# Around D66: reading a nanobody interface, mutation by mutation

D66 on the target is the residue to watch. It is an acid on a helix, and its neighbours on the same surface are mostly greasy or aromatic: V61, Y62, F65, Y67 and I70, with Q69 and R73 further along. The target's W39 and K43 form another part of the site, and Y25 sits in a loop at its edge. A binder here has to satisfy a negative charge and cover oily surface at the same time.

The target is a post-transcriptional regulator from Enterococcus, possibly one domain of it. The binder is a nanobody, a single antibody domain that makes contact mainly through three loops, CDR1, CDR2 and CDR3. The structures and outcomes below all come from a structure prediction model; nothing here has been measured. Residue numbers simply count along each chain.

Target sequence: MKWWEKWYYGKPLNEKLQEFHQQGYEQITKRELWEYCQWLWPKKKVTKKAEKRRLLRIVAVYDFFDYQQIQIRTHQEELSELEDFSDLF

Starting nanobody: EVQLVESGGGLVQAGGSLRLSCAASGSTFGQYSNRWYRQAPGKQRELVASINSLNNKFYVDSVKGRFTISRDNAENTLYLQMNSLKPEDTAVYYCWDLADFLRDIEYWGQGTQVTVSS

Predicted structure:
Amino acid sequence: MKWWEKWYYGKPLNEKLQEFHQQGYEQITKRELWEYCQWLWPKKKVTKKAEKRRLLRIVAVYDFFDYQQIQIRTHQEELSELEDFSDLF
Amino acid sequence: EVQLVESGGGLVQAGGSLRLSCAASGSTFGQYSNRWYRQAPGKQRELVASINSLNNKFYVDSVKGRFTISRDNAENTLYLQMNSLKPEDTAVYYCWDLADFLRDIEYWGQGTQVTVSS
Repeated sequence: MKWWEKWYYGKPLNEKLQEFHQQGYEQITKRELWEYCQWLWPKKKVTKKAEKRRLLRIVAVYDFFDYQQIQIRTHQEELSELEDFSDLF
Repeated sequence: EVQLVESGGGLVQAGGSLRLSCAASGSTFGQYSNRWYRQAPGKQRELVASINSLNNKFYVDSVKGRFTISRDNAENTLYLQMNSLKPEDTAVYYCWDLADFLRDIEYWGQGTQVTVSS
């Protein structure tokens, strides 16, 4: 995750993650949610950073689960070894 | 292509139970996610419950603890067990199948009426 992305998206990302955790899905990680956003934004053809942030704020947990079922666990486990987003927050 | 047929709706007293079934025909049923939606008169269609291929389940807060979604992949059938029914649960209930996640291809059933009298 780039430095400016952490500053621009960090707060709304944390807020959405806490929303999911309050719904009872505490196993969802910030890394997983960020990876979902990076997949979702091109799929919805959203290019402006403000619209990307708006889309992040309306993400629903059941849409995240639909995404996650497609991600092969091995591929996700390999990606989890990359830079930790939480180091700056 | 998938065809979805709901059944099990009807008239029931408050506090009662119903079990909705959604029989699917087609080769792609249950590969991704299945959901139940409902639409009350004059309201927008809303999600009730969702189940995916990893058995992750979601329920809207108003039905948690009362409704249970399940799926029988061998019979290509989606279920919604509805207990402790309230008049507010009155709606047409729709079965939904995600056929292709990457292409956003989805199928809907025709709906089954559930009416809960007080």

In the starting model, the binder's R35 (CDR1) forms salt bridges with the target's D63 and D66, and its S33 hydrogen-bonds to D66 and Q69. F58 (CDR2) covers V61 and Y62. In CDR3, F101 reaches W39, D66, Y67 and I70, while D104 pairs with K43. This is the first lead, and each mutant is compared with the lead of its moment.

## N52L, K57S and F101L

Three binder residues change together. In CDR2, N52 hydrogen-bonds to the backbone of the target's F65 and lies against Q69, while K57 uses its own backbone to hydrogen-bond to Y25. In CDR3, F101 covers W39, D66, Y67 and I70. Does this triple mutant bind the target more tightly than the current lead does?

No, it is predicted to bind about as tightly, so the starting design stays in front. L101 keeps all four of F101's neighbours, and L52 still rests on F65. S57 has only a faint contact with Y25. The likely reason for the standstill is that leucine, like phenylalanine, is greasy enough for the CDR3 patch.

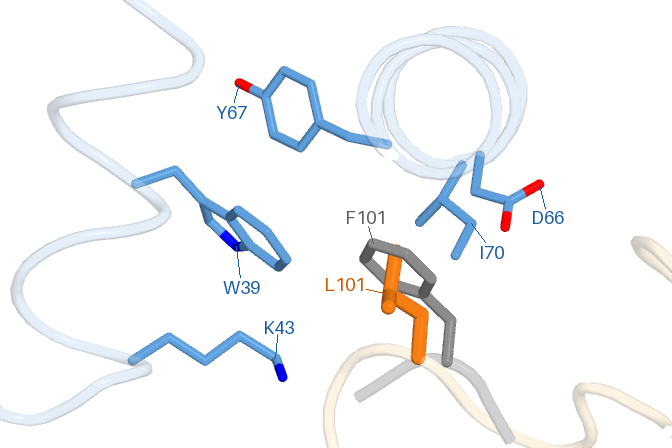
Close-up of F101L, with the old side chain in gray, the new one in orange and the target's W39, K43, D66, Y67 and I70 in blue. Only one of the repeated predictions is pictured each time, with dashes for its possible hydrogen bonds; the description keeps to bonds found in a majority of the models.

## F101L

Now the CDR3 mutation stands alone, on the starting design. F101 touches the target's W39, D66, Y67 and I70. True or false: F101L would cost the binder some of its binding to the target?

False; predicted binding is retained, at about the same level, and the lead does not change. L101 still meets W39, D66 and I70 but no longer Y67. Nearby, the binder's L98 picks up D66, while S33 and N52 let go of Q69. Leucine probably supplies enough oily surface here without an aromatic ring.

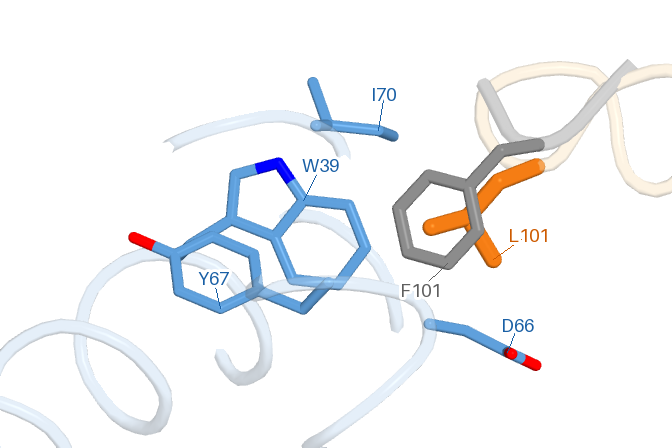
Close-up of F101L, with the target's W39, D66, Y67 and I70.

## Y32F, N52L and F101L

This mutant adds a CDR1 mutation. Y32 lies against the target's Q69 and I70, N52 holds the backbone of F65 and touches Q69, and F101 covers its usual four residues. Y32F removes only a hydroxyl group. In what direction, if any, would the trio move binding to the target?

No clear direction; the model puts it level with the current lead, which stays. F32 now touches I70 and R73, L52 covers F65 and Q69, and L101 keeps W39 and I70 while its backbone hydrogen-bonds to K43. Against that, S33 loses its bond to Q69 and K57 its bond to Y25. Gains and losses may simply offset each other.

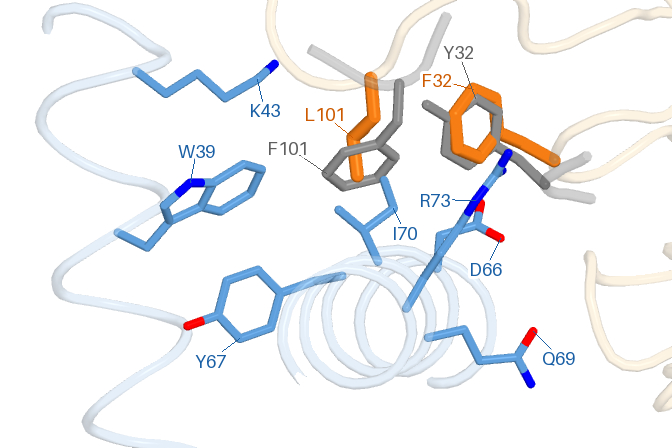
Close-up of F101L and Y32F, with the target's W39, K43, D66, Y67, Q69, I70 and R73.

## F101S

The same CDR3 position of the starting design now receives a small, polar residue in place of the ring that covers W39, D66, Y67 and I70. Does the F101S mutant bind the target more tightly than the current lead does?

No, far less tightly, according to the prediction, and the lead is kept. The model no longer settles on a trustworthy placement, so there are no new contacts to read. Serine is probably too small and too polar to cover W39 and I70, a job leucine can do.

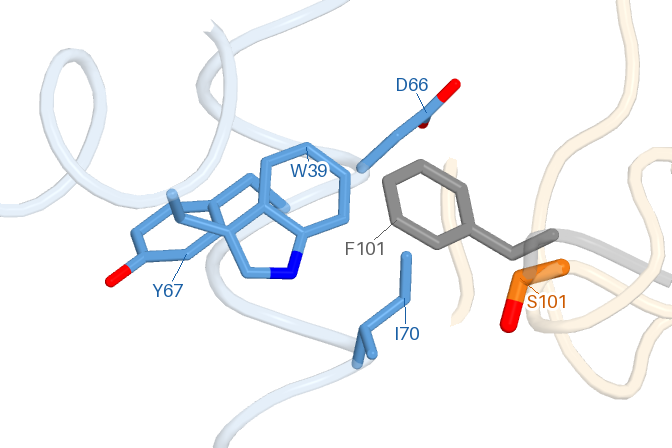
Close-up of F101S, with the target's W39, D66, Y67 and I70.

## D104Q

D104, also in CDR3, forms a salt bridge with the target's K43. Glutamine is polar but carries no charge. True or false: D104Q would cost the binder some of its binding to the target?

True; binding is predicted to be weaker, a plain loss though not among the most severe kind, and the mutation is dropped. No reliable pose comes back to show where Q104 goes. The simplest inference is charge: an uncharged side chain cannot form a salt bridge with lysine.

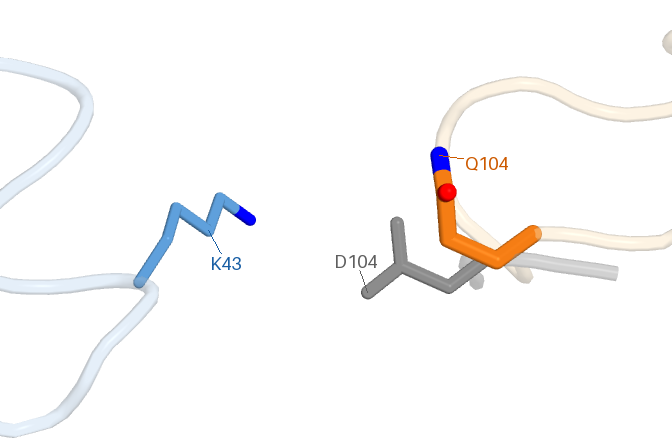
Close-up of D104Q, with the target's K43.

## R35K, N56L and F101L

R35 in CDR1 lies on the target's Y62 and forms salt bridges with D63 and D66. N56 in CDR2 rests on F65, and F101 covers the CDR3 patch. R35K preserves the positive charge, and N56L trades a polar side chain for a greasy one. In what direction, if any, would this combination move binding?

Downward, and by a large margin in the prediction, so the starting design remains the lead. The model gives no dependable interface for any of the three residues. F101L is tolerated by itself, so suspicion falls on R35K, N56L or the combination, but nothing here separates them.

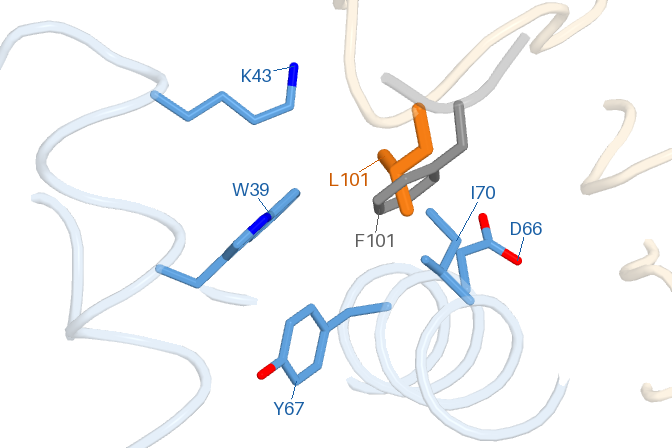
Close-up of F101L, with the target's W39, K43, D66, Y67 and I70.

## F58G

F58 in CDR2 covers the target's V61 and Y62. Glycine has no side chain to cover anything. Does the F58G mutant bind the target more tightly than the current lead does?

No, the model expects it to bind far less tightly, and the lead stands. No believable pose remains to examine. The likely cause is the loss of a large aromatic surface beside V61 and Y62.

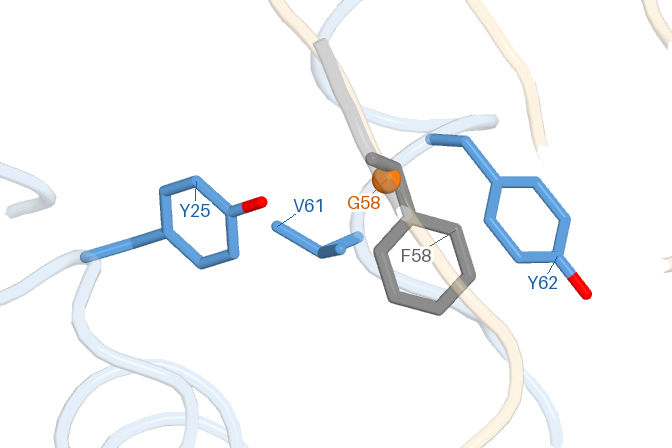
Close-up of F58G, with the target's Y25, V61 and Y62.

## Y32F, L54P and F101L

Two familiar mutations join a new one in CDR2. Y32 touches the target's Q69 and I70, L54 touches Q69, and F101 meets W39, D66, Y67 and I70. True or false: this trio would cost the binder some of its binding to the target?

False; it gains predicted binding, and the gain is large. This mutant becomes the current lead, carrying F32, P54 and L101 forward. F32 now reaches D66 as well as Q69 and I70, and L101's backbone hydrogen-bonds to K43. S33 bonds to D66 through its backbone, and N52 turns to F65 and D66. P54 itself has no steady contact, so any help from it would be indirect, perhaps through proline's stiffening of the loop. The three mutations share the credit, since only F101L has been seen alone.

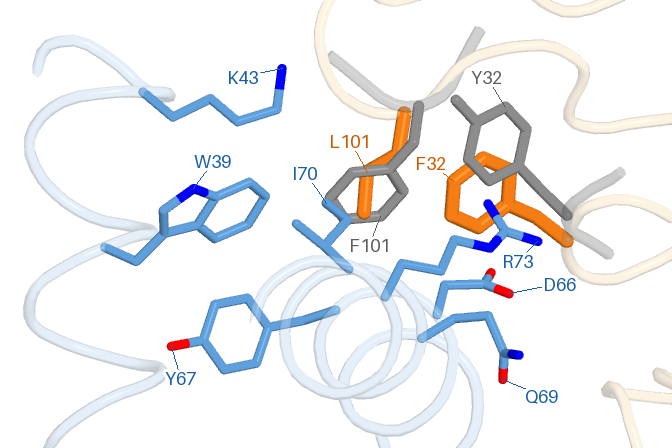
Close-up of F101L and Y32F, with the target's W39, K43, D66, Y67, Q69, I70 and R73.

## Q31E, N56F and L101F

In the new lead, Q31 (CDR1) hydrogen-bonds to the target's R73 through its backbone, N56 rests on F65, and L101 covers W39, D66 and I70. This mutant adds an acid at 31 and a ring at 56, and returns position 101 to phenylalanine. In what direction, if any, would it move binding?

Downward, by a large predicted step, so the lead is unchanged. Yet the new contacts look attractive: E31 forms a salt bridge with R73, F56 touches Y25 and F65, and F101 regains Y67. Elsewhere F32 loses D66 and Q69, and L102 loses I70. Those losses may contribute, but the contacts do not really explain so large a drop, nor which mutation causes it.

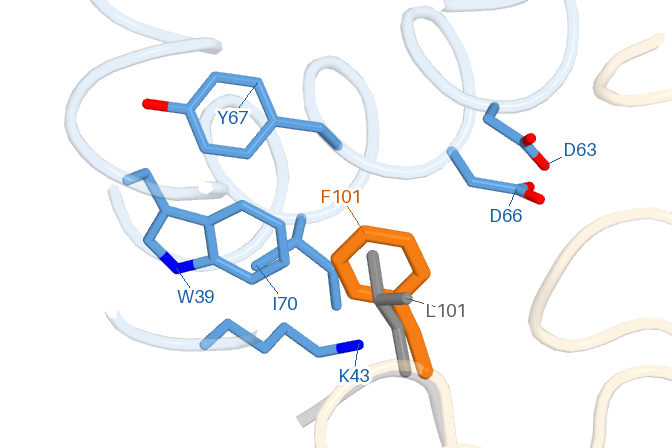
Close-up of L101F, with the target's W39, K43, D63, D66, Y67 and I70.

## R35G

R35 still lies on the target's Y62 and pairs with D63 and D66. Here it alone changes, to glycine. Does the R35G mutant bind the target more tightly than the current lead does?

No, far less tightly in the model's estimate, and the lead keeps its arginine. No clear pose survives. Glycine offers neither a positive charge for the two acids nor any bulk against Y62, which probably accounts for the fall.

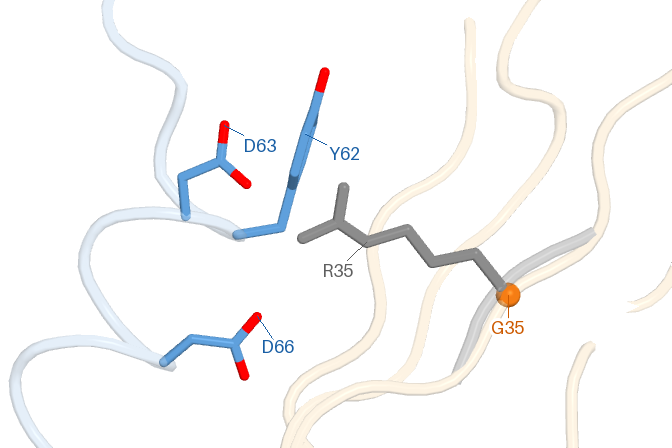
Close-up of R35G, with the mutant laid onto the earlier design's pose and the target's Y62, D63 and D66 drawn.

## N52R

In the current lead, N52 touches the target's F65 and hydrogen-bonds to D66. Arginine is longer and positively charged. True or false: N52R would cost the binder some of its binding to the target?

True; some binding is lost in the prediction, a plain step down, and N52 stays. R52 still rests on F65 and hydrogen-bonds to that residue's backbone, so the contacts alone say little. One possibility is that a bulky charge is poorly suited to a place beside F65's ring.

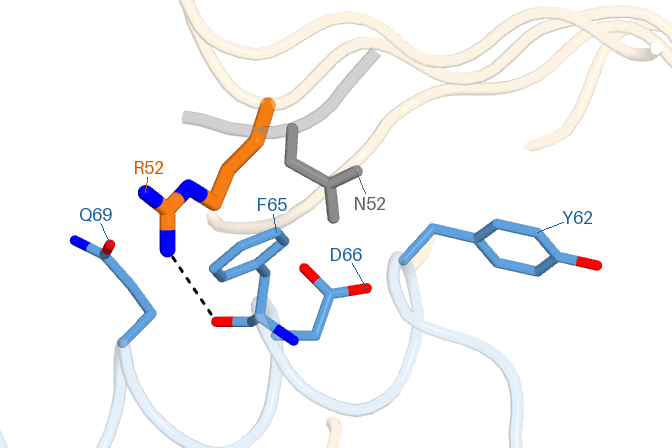
Close-up of N52R, with the target's Y62, F65, D66 and Q69.

## F32R

F32 touches the target's D66, Q69 and I70. Arginine replaces the ring with a long, charged chain. In what direction, if any, would F32R move binding to the target?

No direction to speak of; predicted binding stays about where it is, and the lead keeps F32. R32 has only a slight contact with R73, another positive charge. Meanwhile N52 gains hydrogen bonds and packing at Q69, which may compensate for what F32 gives up.

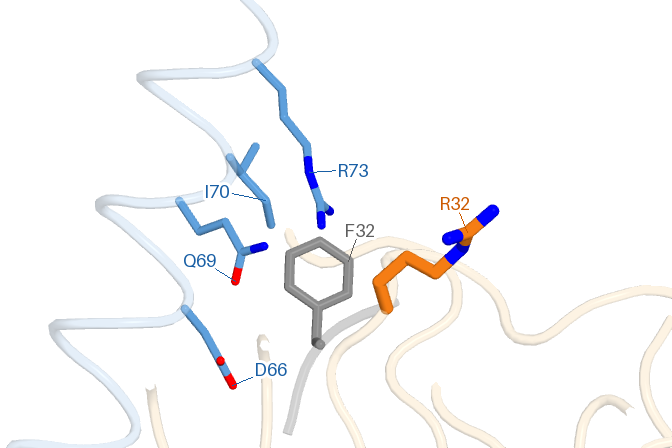
Close-up of F32R, with the target's D66, Q69, I70 and R73.

## F32I, S50L and S53T

F32 covers D66, Q69 and I70 of the target. In CDR2, S50 sits against Y62, and S53 has no lasting contact. All three change at once, S50 to a much larger residue. Does this mutant bind the target more tightly than the current lead does?

No, it is predicted to bind far less tightly, and the lead holds. The model offers no firm pose. Extra bulk at position 50, close to Y62, is a reasonable suspect, but the three mutations are never separated.

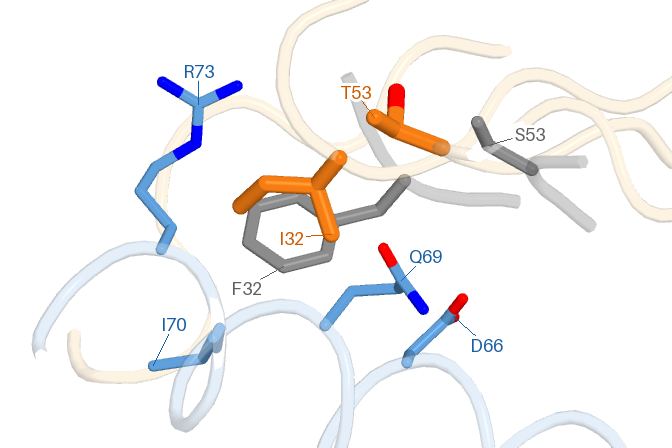
Close-up of F32I and S53T, with the target's D66, Q69, I70 and R73.

## S50Q, F58K and D104G

S50 touches the target's Y62, F58 covers V61 and Y62, and D104 pairs with K43. The mutant puts a larger polar residue, a positive charge and a bare glycine in their places. True or false: it would cost the binder some of its binding?

True; the predicted loss is large, and the lead stays as it is. No usable pose emerges. Losing both the ring at 58 and the acid at 104 fits the drop, though their shares cannot be told apart, nor can that of S50Q.

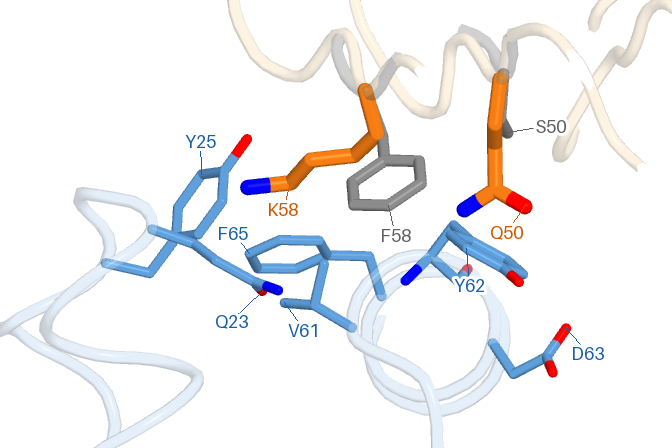
Close-up of F58K and S50Q, with the mutant laid onto the earlier design's pose and the target's Q23, Y25, V61, Y62, D63 and F65 drawn.

## S50D, F58Q and L101S

S50 and F58 change again, from their places beside the target's Y62 and V61, along with L101, which covers W39, D66 and I70. All three new residues are polar. In what direction, if any, would this move binding?

Downward, and far, by the model's reckoning; the lead is retained. Again no pose can be trusted. The likely reason is that polar side chains replace two greasy ones over an oily surface, with S50D's part unknown.

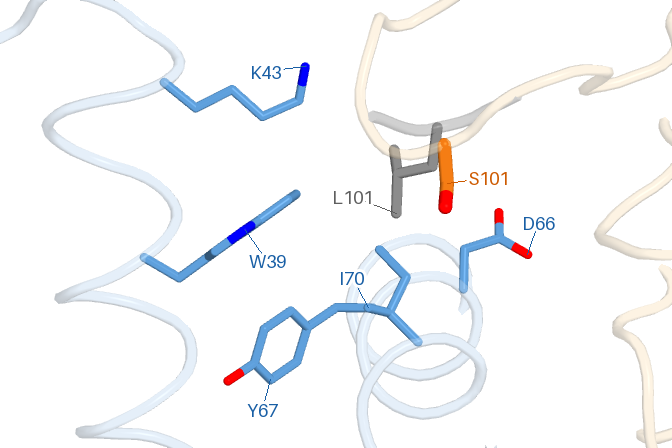
Close-up of L101S, with the mutant laid onto the earlier design's pose and the target's W39, K43, D66, Y67 and I70 drawn.

## L98I

L98 in CDR3 touches the target's D66. Isoleucine has the same atoms as leucine, arranged with the branch closer to the backbone. Does the L98I mutant bind the target more tightly than the current lead does?

No, far less tightly, the model predicts, and L98 remains. The interface can no longer be placed with confidence. Since size and greasiness barely change, the shape of the side chain may matter, but the contacts do not explain it.

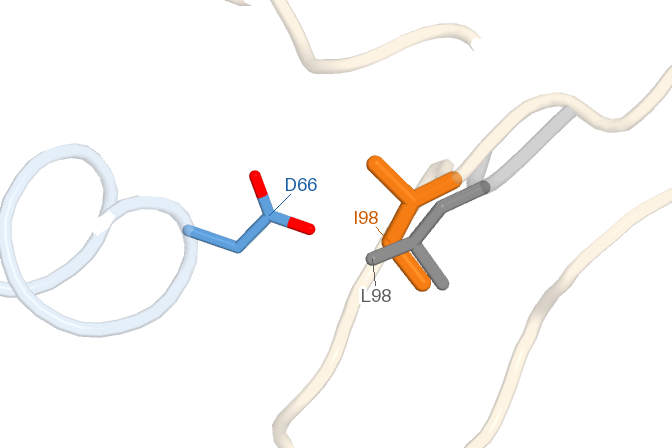
Close-up of L98I, with the target's D66.

## N52L

N52 touches the target's F65 and hydrogen-bonds to D66. Leucine gives up that bond for a greasy side chain, this time as the only change to the current lead. True or false: N52L would cost the binder some of its binding to the target?

False; it gains binding in the prediction, a plain improvement, and L52 is carried into a new lead. L52 covers both F65 and Q69. Its oily side chain probably suits F65's ring better than asparagine does. The same mutation brought no visible gain in the earlier groups, so its value may depend on the residues around it.

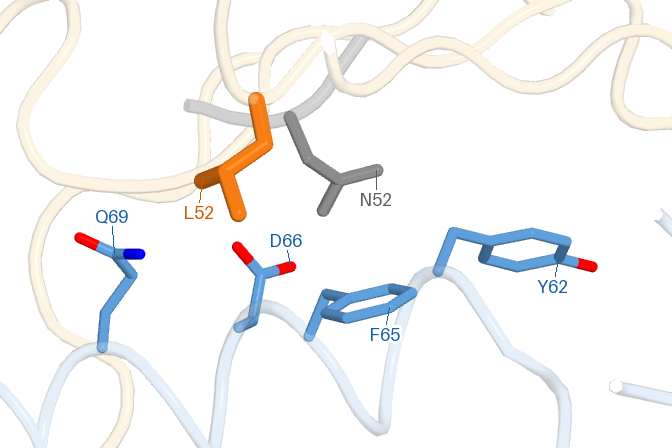
Close-up of N52L, with the target's Y62, F65, D66 and Q69.

## The design that stands at the end

The overall best carries Y32F, N52L, L54P and F101L. It is predicted to bind far better than the starting design, although the model is only moderately confident in its interface.

Final nanobody: EVQLVESGGGLVQAGGSLRLSCAASGSTFGQFSNRWYRQAPGKQRELVASILSPNNKFYVDSVKGRFTISRDNAENTLYLQMNSLKPEDTAVYYCWDLADLLRDIEYWGQGTQVTVSS

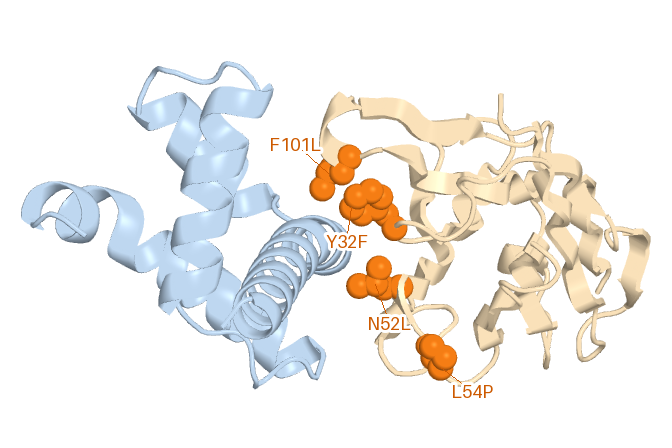
The whole final complex, with the target in pale blue, the binder in pale orange and the side chains that differ from the start as orange spheres.

## What this target wants from a binder

The predictions favor a charged frame around a greasy middle. At binder position 35, keep arginine for the target's D63 and D66: glycine fails badly alone, and lysine fails in company. At 104, keep an acid for K43, since even glutamine costs binding.

At 58, an aromatic ring over V61 and Y62 is the safe choice; glycine alone is very costly, and lysine and glutamine appear only in failing groups. At 101, use a large greasy residue facing W39 and I70. Leucine and phenylalanine are near equals in the starting design, and serine is to be avoided. At 98, keep leucine, even against isoleucine.

At 52, leucine beside F65 is favored in the later background, and arginine is not. Position 32 is more forgiving, as phenylalanine and arginine come out about level there. Proline at 54 belongs to a successful trio, but its own share is unproven. Serine at 50 is best left small for now, because every larger replacement comes in a failing group, never alone.

The wider lesson is to match charge with charge, cover oily surface with oily side chains, and distrust a contact list that looks better by itself: the predictions can still go the other way.